A binder for this site on the HIRAN domain-containing protein from Bradymonadales has to deal with a chemically mixed surface. Leucine, methionine and tryptophan side chains offer nonpolar area to bury, but they lie among basic residues and exposed backbone groups, which are costly to strip of water unless they receive polar partners in return. The starting point is a helical minibinder of 66 residues. All structures and binding effects described here are model predictions, and experiments might show otherwise.

Target sequence: MHPSRTRQHRTSPPPPPSHALLIHTPVAGLRFHEFELAAFPLDLGQRLRVVREPENPYDTRATALYAGERRIGYLPRRLNKMPARLLDAGWPLIARIEHLSTGYSDRGPAHTRVSPHAYPREMKIIIALFIPLHAQGRS

Starting binder sequence: NRRREAREEAQSQLRRQLRRVPEDSRQYRQIAVFIDLIRENEFDWGELKGLVAQMEAEAEEWLRSQ

Backbone model:
């Protein structure tokens, strides 16, 4: 059983010919755990929906990321000004998974004797955010 | 300096397009927000030229389809 190339470069994938790269970033506020992959798979290159939450009481620029109907997290607050303003002005944005790995928590010293699986696995998801250059409104 | 001048030129170019689009249109709003974000240095320089070209193409297409 060999893990595939989850440690590929974190550089953004080349943008589709009709899109420009805006940012690439880890998903903030991640609400997706490794055990959920069996029922709800995520893959490299998968498109995520980029959804404004203007009524979010903690951040009026909140911009959520969805895989299908599942909210998996948000764009980081320090990076979401441009995306939020573009979306609010009617620009479509595309997010794609650039890197996907199960973060391995090495809790250090060997589960001394009792609980070899006491530590939940951490997920890391990095996305690239794009703006369409000429096919806008289709996605 | 060169990046600042390029941002100013991009803004000028887009403002010329903005004058050709009705102020109550969606396209006006989309171009206007782009100009603001360029002014605020919110875009990566390497992508800016393509973004400006896209905005101009969108404005031209909208005008043609009216």
């Amino acid at each position: 059983m060999h893990p595939s190339r989850t440690r590929q470069h974190r550089t953004s994938p080349p943008p589709p010919p009709s899109h420009a790269l805006l940012i690439h970033t880890p998903v903030a506020g991640l609400r997706f755990h490794e055990f959920e992959l069996a029922a709800f798979p995520l893959d490299l290159g998968q498109r995520l929906r980029v959804v404004r939450e203007p009524e979010n009481p903690y951040d009026t620029r909140a911009t959520a990321l969805y895989a299908g109907e599942r909210r998996i997290g948000y764009l980081p607050r320090r990076l979401n000004k441009m995306p939020a303003r573009l979306l609010d002005a009617g620009w479509p944005l595309i997010a794609r998974i650039e890197h996907l790995s199960t973060g391995y928590s090495d809790r250090g010293p060997a589960h001394t004797r009792v609980s070899p699986h006491a530590y939940p696995r951490e997920m890391k998801i990095i996305i690239a955010l794009f703006i369409p250059l000429h096919a806008q409104g289709r996605s | 300096n060169r990046r600042r001048e390029a941002r100013e030129e991009a803004q000028s170019q887009l403002r010329r397009q903005l004058r050709r689009v009705p102020e109550d249109s969606r396209q006006y709003r989309q171009i206007a927000v782009f100009i603001d974000l360029i002014r605020e240095n919110e875009f990566d320089w390497g992508e800016l030229k393509g973004l400006v070209a896209q905005m101009e193409a969108e404005a031209e297409e909208w005008l043609r389809s009216q």

At the outset, the binder's second helix lays Val33, Phe34 and Leu37 against the target's Met82, Arg85, Leu86, Ala89 and Trp91, while its Gln30 hydrogen-bonds at Gly90 and Trp91. The binder's Asp36, Glu40 and Glu42 form salt bridges in the area of target Lys81 and Arg85, and Phe43, in the following loop, meets target Leu22 and Met82. The third helix runs past target Ala20, Leu21, Trp91 and Leu133. Every change below is made in the binder, and each mutant is built from the best design so far and compared with it.

For the first mutant, Arg2Glu with Gln54Tyr, the model predicts impaired binding. In the third helix, Tyr54 keeps the glutamine's contact with target Leu133 and adds Trp91, while position 2 stays clear of the target. The contacts do not explain the loss, and neither change is kept.

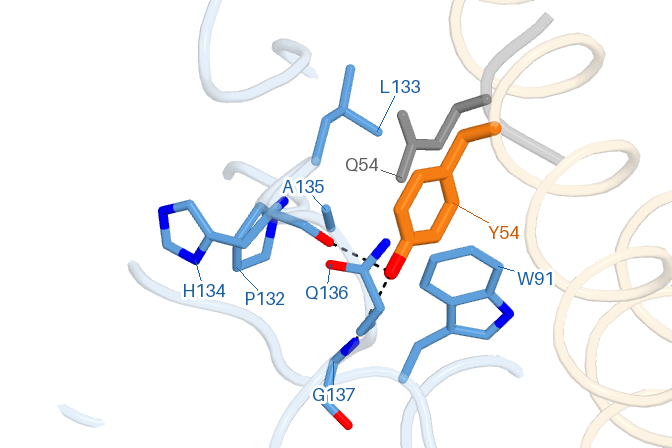
Gln54Tyr near target Trp91 and Leu133, with the old side chain in gray, the new one in orange and target residues in blue. The close-ups each come from a single predicted structure, whose polar contacts are dashed; the discussion ignores those that don't recur across predictions.

Here Arg26Tyr with Glu40Tyr lowers predicted binding sharply, and the model cannot place the binder reliably. Arg26 has no lasting contact to lose, but Glu40 pairs with target Lys81 and Arg85. Replacing that carboxylate with a neutral ring is a plausible cause.

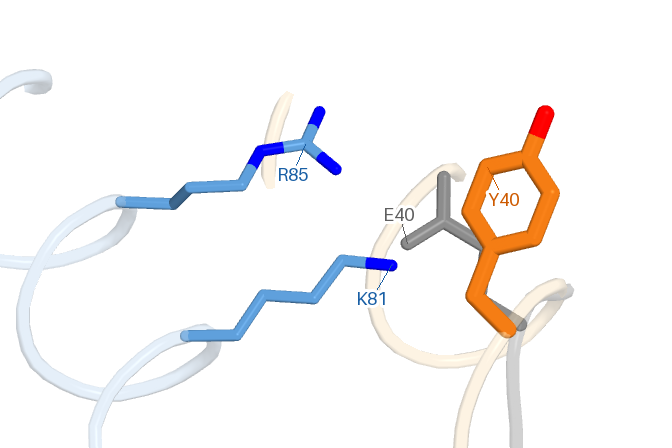
Glu40Tyr beside target Lys81 and Arg85.

The Glu47Leu and Leu51Asp changes seem to hurt badly in the prediction, again leaving the binding mode uncertain. The original residues, both in the third helix, lie against target Leu21 and Ala20 respectively. Aspartate at 51 would bring a charge into a nonpolar contact, which probably carries a cost.

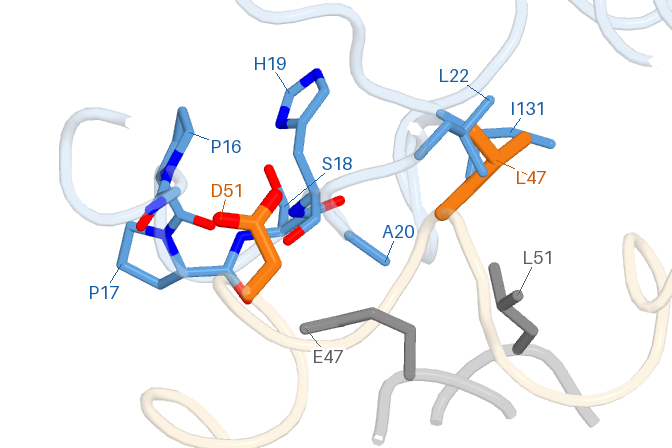
Leu51Asp and Glu47Leu near target Pro17, Ala20, Leu22 and Ile131.

The computed reading of Arg26Lys, Glu40Leu, Glu42Leu and Phe43Ala is a probable large loss in affinity, with no dependable docking. The mutant gives up the salt bridges from positions 40 and 42, along with the ring that covers target Leu22 and Met82. Either loss could matter.

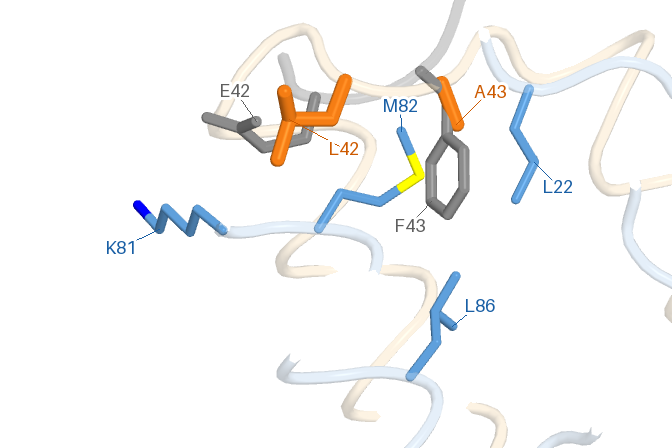
Glu42Leu and Phe43Ala near target Leu22, Lys81, Met82 and Leu86.

With Arg26Gln, Leu51Trp, Gln54Tyr and Glu58Gln, binding is predicted to weaken. The binder repositions, and Trp51 trades target Ala20 for Trp91 and the stretch from Ile131 to Leu133, while Tyr54 meets Trp91 and His134. Gln26 grazes the target and position 58 loses its faint contacts. The two large rings may fit only by displacing the helix.

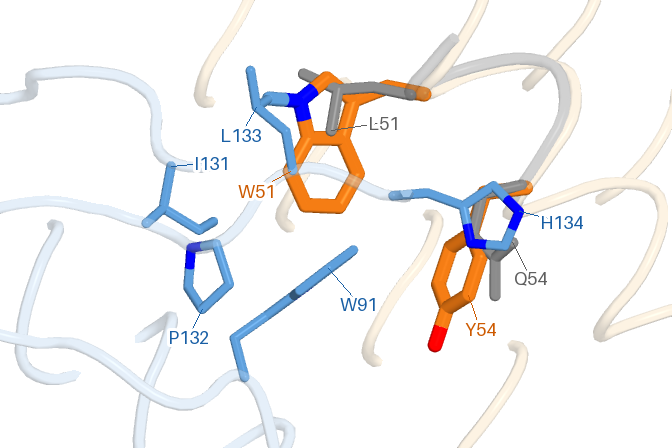
Leu51Trp and Gln54Tyr near target Trp91, Ile131, Leu133 and His134.

For Glu42Leu with Glu47Met, the model gives essentially unaltered binding. Leu42 still touches target Lys81, without the salt bridge, and Met47 rests on Ala20 and Leu22 instead of Leu21. That bridge appears dispensable, or else the methionine compensates for it. The starting design stays in place.

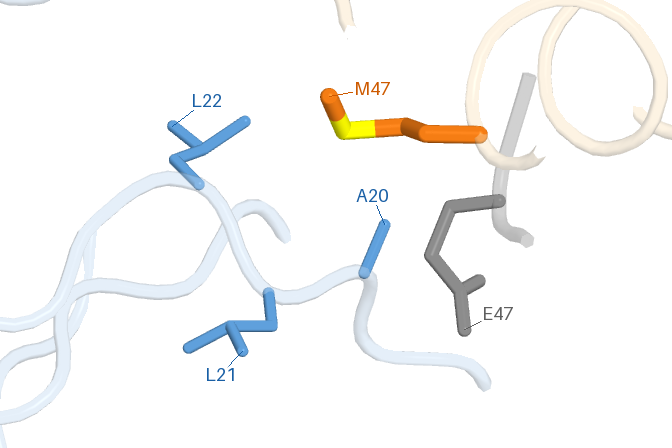
Glu47Met beside target Ala20, Leu21 and Leu22.

Here Gly50Ala with Gln54Tyr raises predicted binding greatly, and both changes are carried forward. Tyr54 again spans target Trp91 and Leu133, and Ala50 brushes Leu133 where glycine made no regular contact. Binder Glu47 gains Ala20 and a hydrogen bond to the Leu21 backbone, and Leu51 reaches Ile131, although Phe43 leaves Leu22. Alanine favors a helix more than glycine does and may help seat the tyrosine. Since Tyr54 also appears in two weaker mutants, its value seems to depend on the accompanying changes.

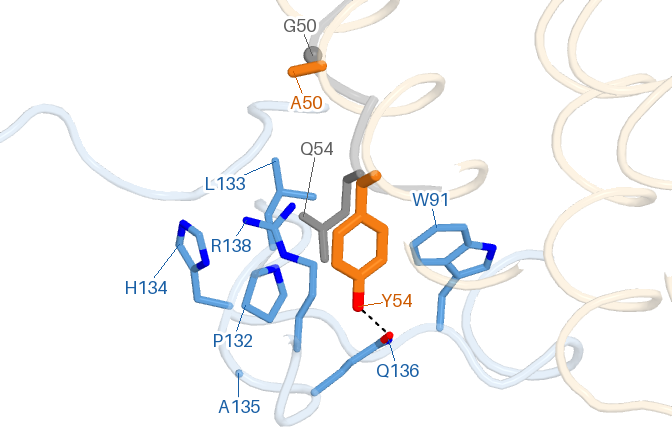
Gln54Tyr and Gly50Ala near target Trp91, Pro132 and Leu133.

The changes Asn41Tyr, Tyr54Ser, Ala57Trp and Glu61Leu seem to hurt severely in the model. Ser54 retains target Leu133 but loses Trp91, and binder Glu40 loses its bridge to Arg85. Tyr41 settles against Met82, Trp57 lies along the target from Ser12 to Pro16, and Leu61 skims Arg138. These new contacts apparently cannot make up for those lost.

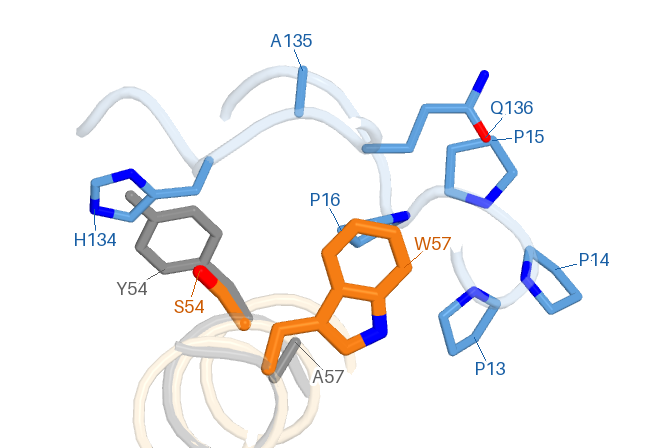
Ala57Trp and Tyr54Ser near target Pro13 to Pro16 and His134 to Gln136.

The likely effect of Arg3Tyr with Met55Leu, as computed, is a large drop in affinity. Leu55 touches target Trp91 just as methionine does, and position 3 remains off the interface. Binder Leu51 gains Leu133, but Phe34 loses Leu86 and Ile131, and Phe43 loses Met82. That looser fit may matter, though which change causes it is unclear.

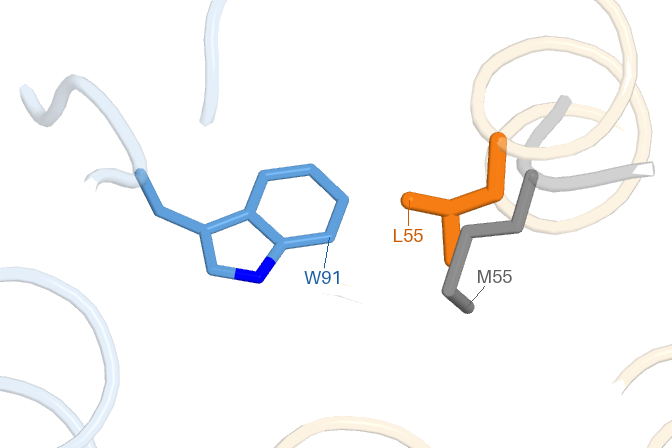
Met55Leu beside target Trp91.

With Arg3Tyr and Arg7Lys, predicted binding is also much weakened. Both positions lie in the first helix and make no sustained contact with the target, yet binder Gln30 exchanges its hydrogen bonds at Gly90 and Trp91 for one to the Ala89 backbone. Arg3Tyr, shared with the previous mutant, is a suspect, but any effect would be indirect.

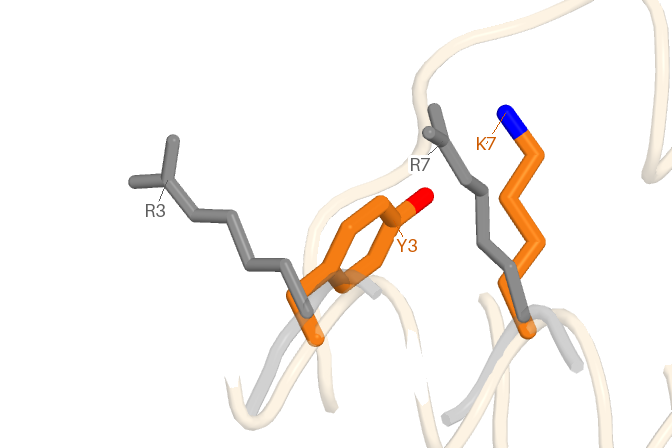
Arg3Tyr and Arg7Lys, with no target residue near enough to be drawn.

For Gln30Lys, Phe34Gly, Asn41Gln and Ala57Pro, the model predicts improved binding, and this mutant becomes the best design so far. Lys30 keeps the backbone hydrogen bond with target Trp91 but gives up Gly90. Gly34 only grazes Trp91, where phenylalanine covered Leu86, Trp91 and Ile131, and Pro57 stays off the target. In the loop, Gln41 hydrogen-bonds to the backbone of Leu21 and Leu22, whereas asparagine merely brushed Met82.

The binder also reseats itself. Its Val33 reaches target Leu86, Leu37 reaches Leu22 and Asp36 lies against Arg85, while Glu40 loses both salt bridges and Phe43 leaves Met82. Removing the ring may let the second helix settle differently and bring the glutamine amide to the target strand, but no single change can be credited.

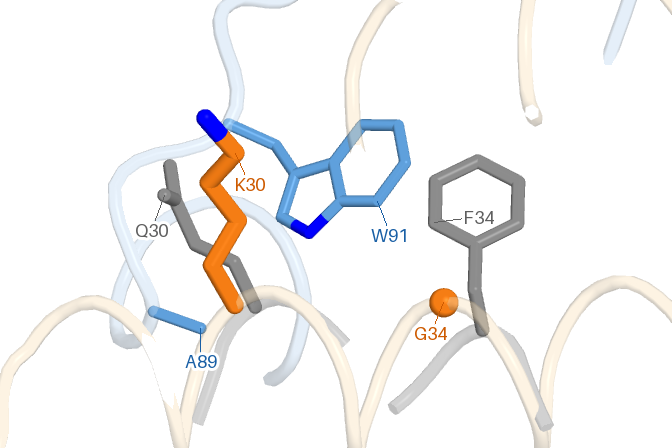
Gln30Lys and Phe34Gly near target Ala89 and Trp91.

Here Lys30Gly with Glu40Met lowers predicted binding steeply, and no trustworthy complex emerges. Glycine removes the side chain lying against target Trp91 and may loosen a helix that already contains Gly34. Glu40 by now only skims Met82 and Arg85, although its charge could still count at a distance.

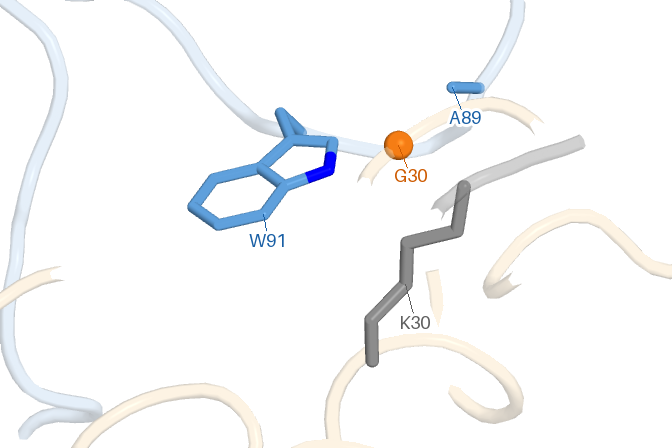
Lys30Gly near target Ala89 and Trp91.

The changes Glu42Phe, Glu47Gln, Ala53Thr and Met55Ala seem to do considerable harm to modelled binding. Ala55 no longer reaches target Trp91, Gln47 moves its hydrogen bond from the Leu21 backbone to that of Leu22, and Thr53 loses a slight contact with Gln136. Phe42 finds Lys81 and Met82. The binder shifts, recovering the Glu40 salt bridges but losing the contacts of Val33 with Leu86 and Leu37 with Leu22, apparently a poor exchange.

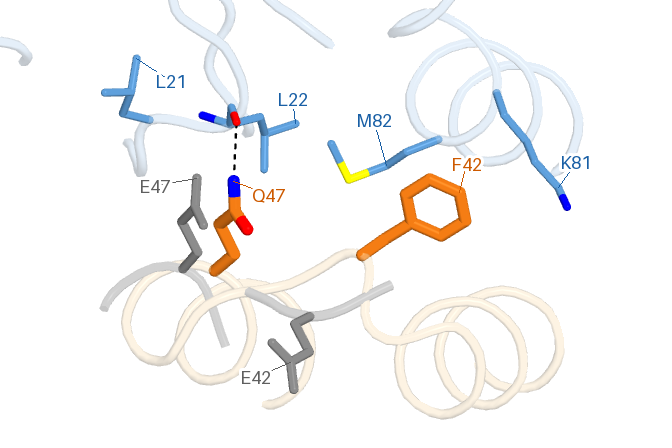
Glu47Gln and Glu42Phe near target Leu21, Leu22, Lys81 and Met82.

The prediction for Arg26Gln with Met55Leu is probably no real difference in affinity, and neither change is kept. Position 26 stays marginal and Leu55 maintains contact with target Trp91, although binder Leu37 loses Leu86 and Glu47 loses Ala20 and its hydrogen bond. Leucine thus seems tolerable at 55 in this background, which adds to the suspicion of Arg3Tyr in the earlier pairing.

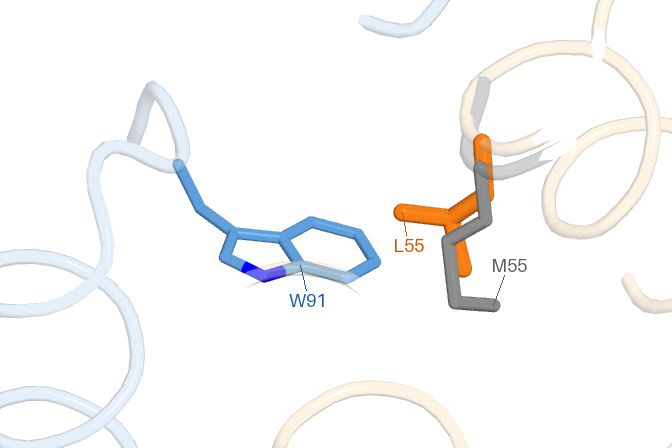
Met55Leu next to target Trp91.

With Gly34Leu and Tyr54Gln, binding is predicted to weaken greatly. Leu34 presses against target Trp91, while Gln54 abandons Trp91 and Pro92, keeps Leu133 and hydrogen-bonds to the His134 backbone. The binder moves and again regains the Glu40 bridges at the expense of contacts made by Val33, Asp36 and Leu37. Added bulk at 34, loss of the ring at 54, or both may be responsible.

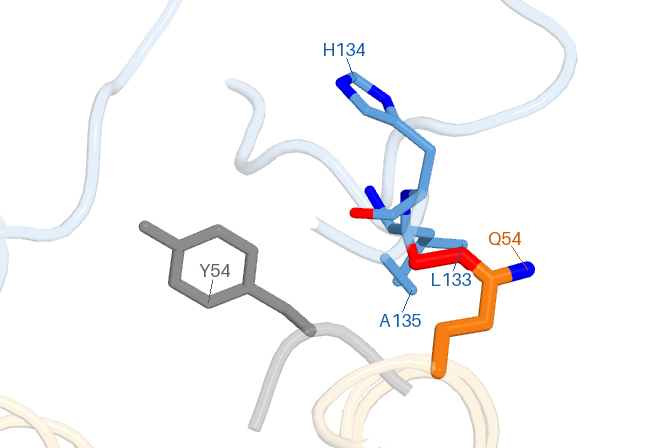
Tyr54Gln near target Leu133, His134 and Ala135.

For Gln41Lys with Glu47Asp, the model returns nearly unaltered binding, and the best design so far stands. Lys41 still lies against target Leu22 and Asp47 against Ala20, but both lose their hydrogen bonds to the target backbone, and binder Leu37 loses Leu22 and Leu86. These bonds therefore look less necessary than the structure alone would suggest.

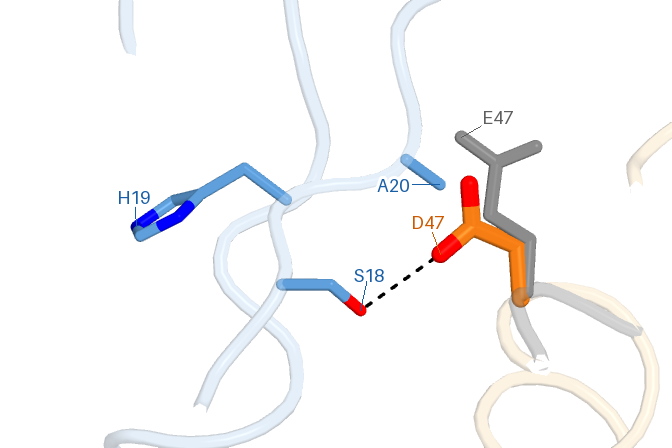
Glu47Asp near target Ser18, His19 and Ala20.

Here Asp36Tyr with Glu42His lowers predicted binding drastically, leaving the binder without a well-defined position. Glu42 no longer engages the target, whereas Asp36 both rests against Arg85 and neutralizes it. Loss of that ion pair is the likelier explanation.

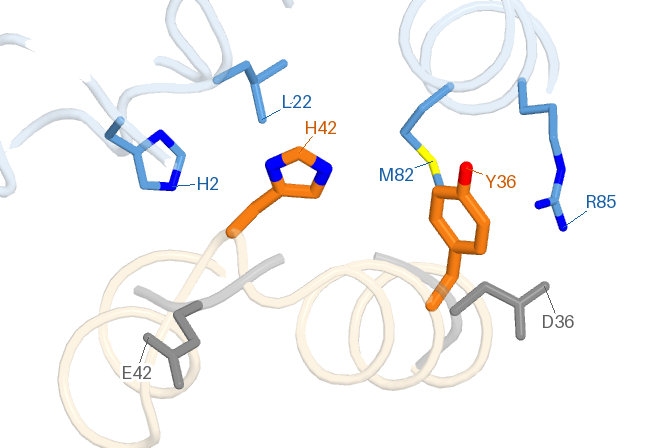
Asp36Tyr and Glu42His near target Leu22, Met82 and Arg85.

The changes Val33Met, Glu40Ala, Gly46Arg and Tyr54Pro seem very damaging in the model, which finds no convincing arrangement. Methionine may crowd the space that valine fills among target Arg85, Leu86 and Ala89, and arginine adds bulk close to Pro16 and Pro17. Ala40 removes a charge, while Pro54 eliminates the ring against Trp91, Pro92 and Leu133 and probably disrupts the third helix. Their separate effects are unknown.

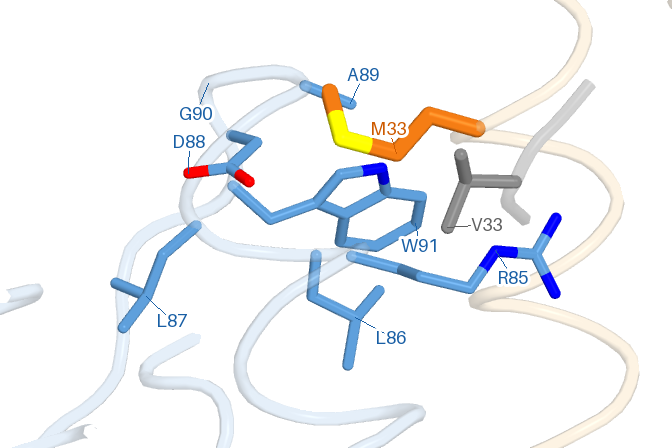
Val33Met near target Arg85, Leu86, Ala89 and Trp91.

The best design overall carries Gln30Lys, Phe34Gly, Asn41Gln, Gly50Ala, Gln54Tyr and Ala57Pro. It is predicted to bind far better than the starting design, and its interface is modelled with confidence.

Final binder sequence: NRRREAREEAQSQLRRQLRRVPEDSRQYRKIAVGIDLIREQEFDWGELKALVAYMEPEAEEWLRSQ

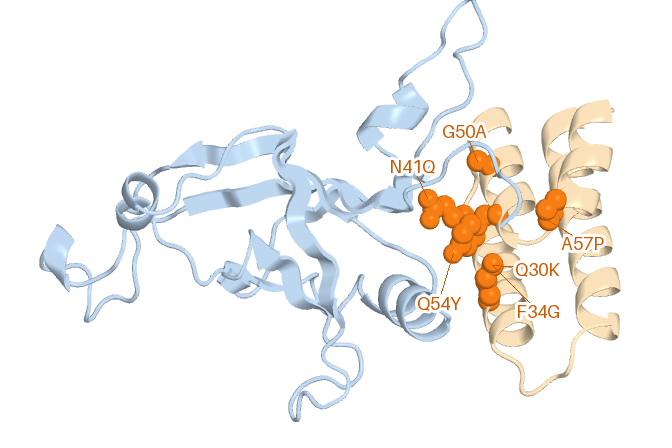
The final complex, with the target in pale blue, the binder in pale orange and side chains that differ from the start as orange spheres.

For this target, the predictions favor a binder that surrounds Trp91 and covers neighboring Leu133. Binder Lys30 supplies a long side chain and a backbone hydrogen bond, Leu51 and methionine or leucine at 55 supply aliphatic surface, and Tyr54 supplies a ring, best accompanied by Ala50. On the second helix, compact Val33 and Leu37 cover target Leu86 and its neighbors, acidic Asp36 pairs with Arg85, and glycine at 34 suits the final arrangement. Phe43 covers target Ala20 and Leu22, while positions 41 and 47 meet the same strand and tolerate some substitution.

The predictions argue against removing the acids at 36 and 40, placing charge or great bulk at 51, shortening the side chains at 30, 43, 54 or 55, putting proline at 54, and introducing tyrosine at 3. Each warning rests on changes made in combination, so none is established alone. Extra contacts and recovered salt bridges appear in several weaker mutants, and the model seems to reward them less than a good joint fit of the two helices against the target's nonpolar surface.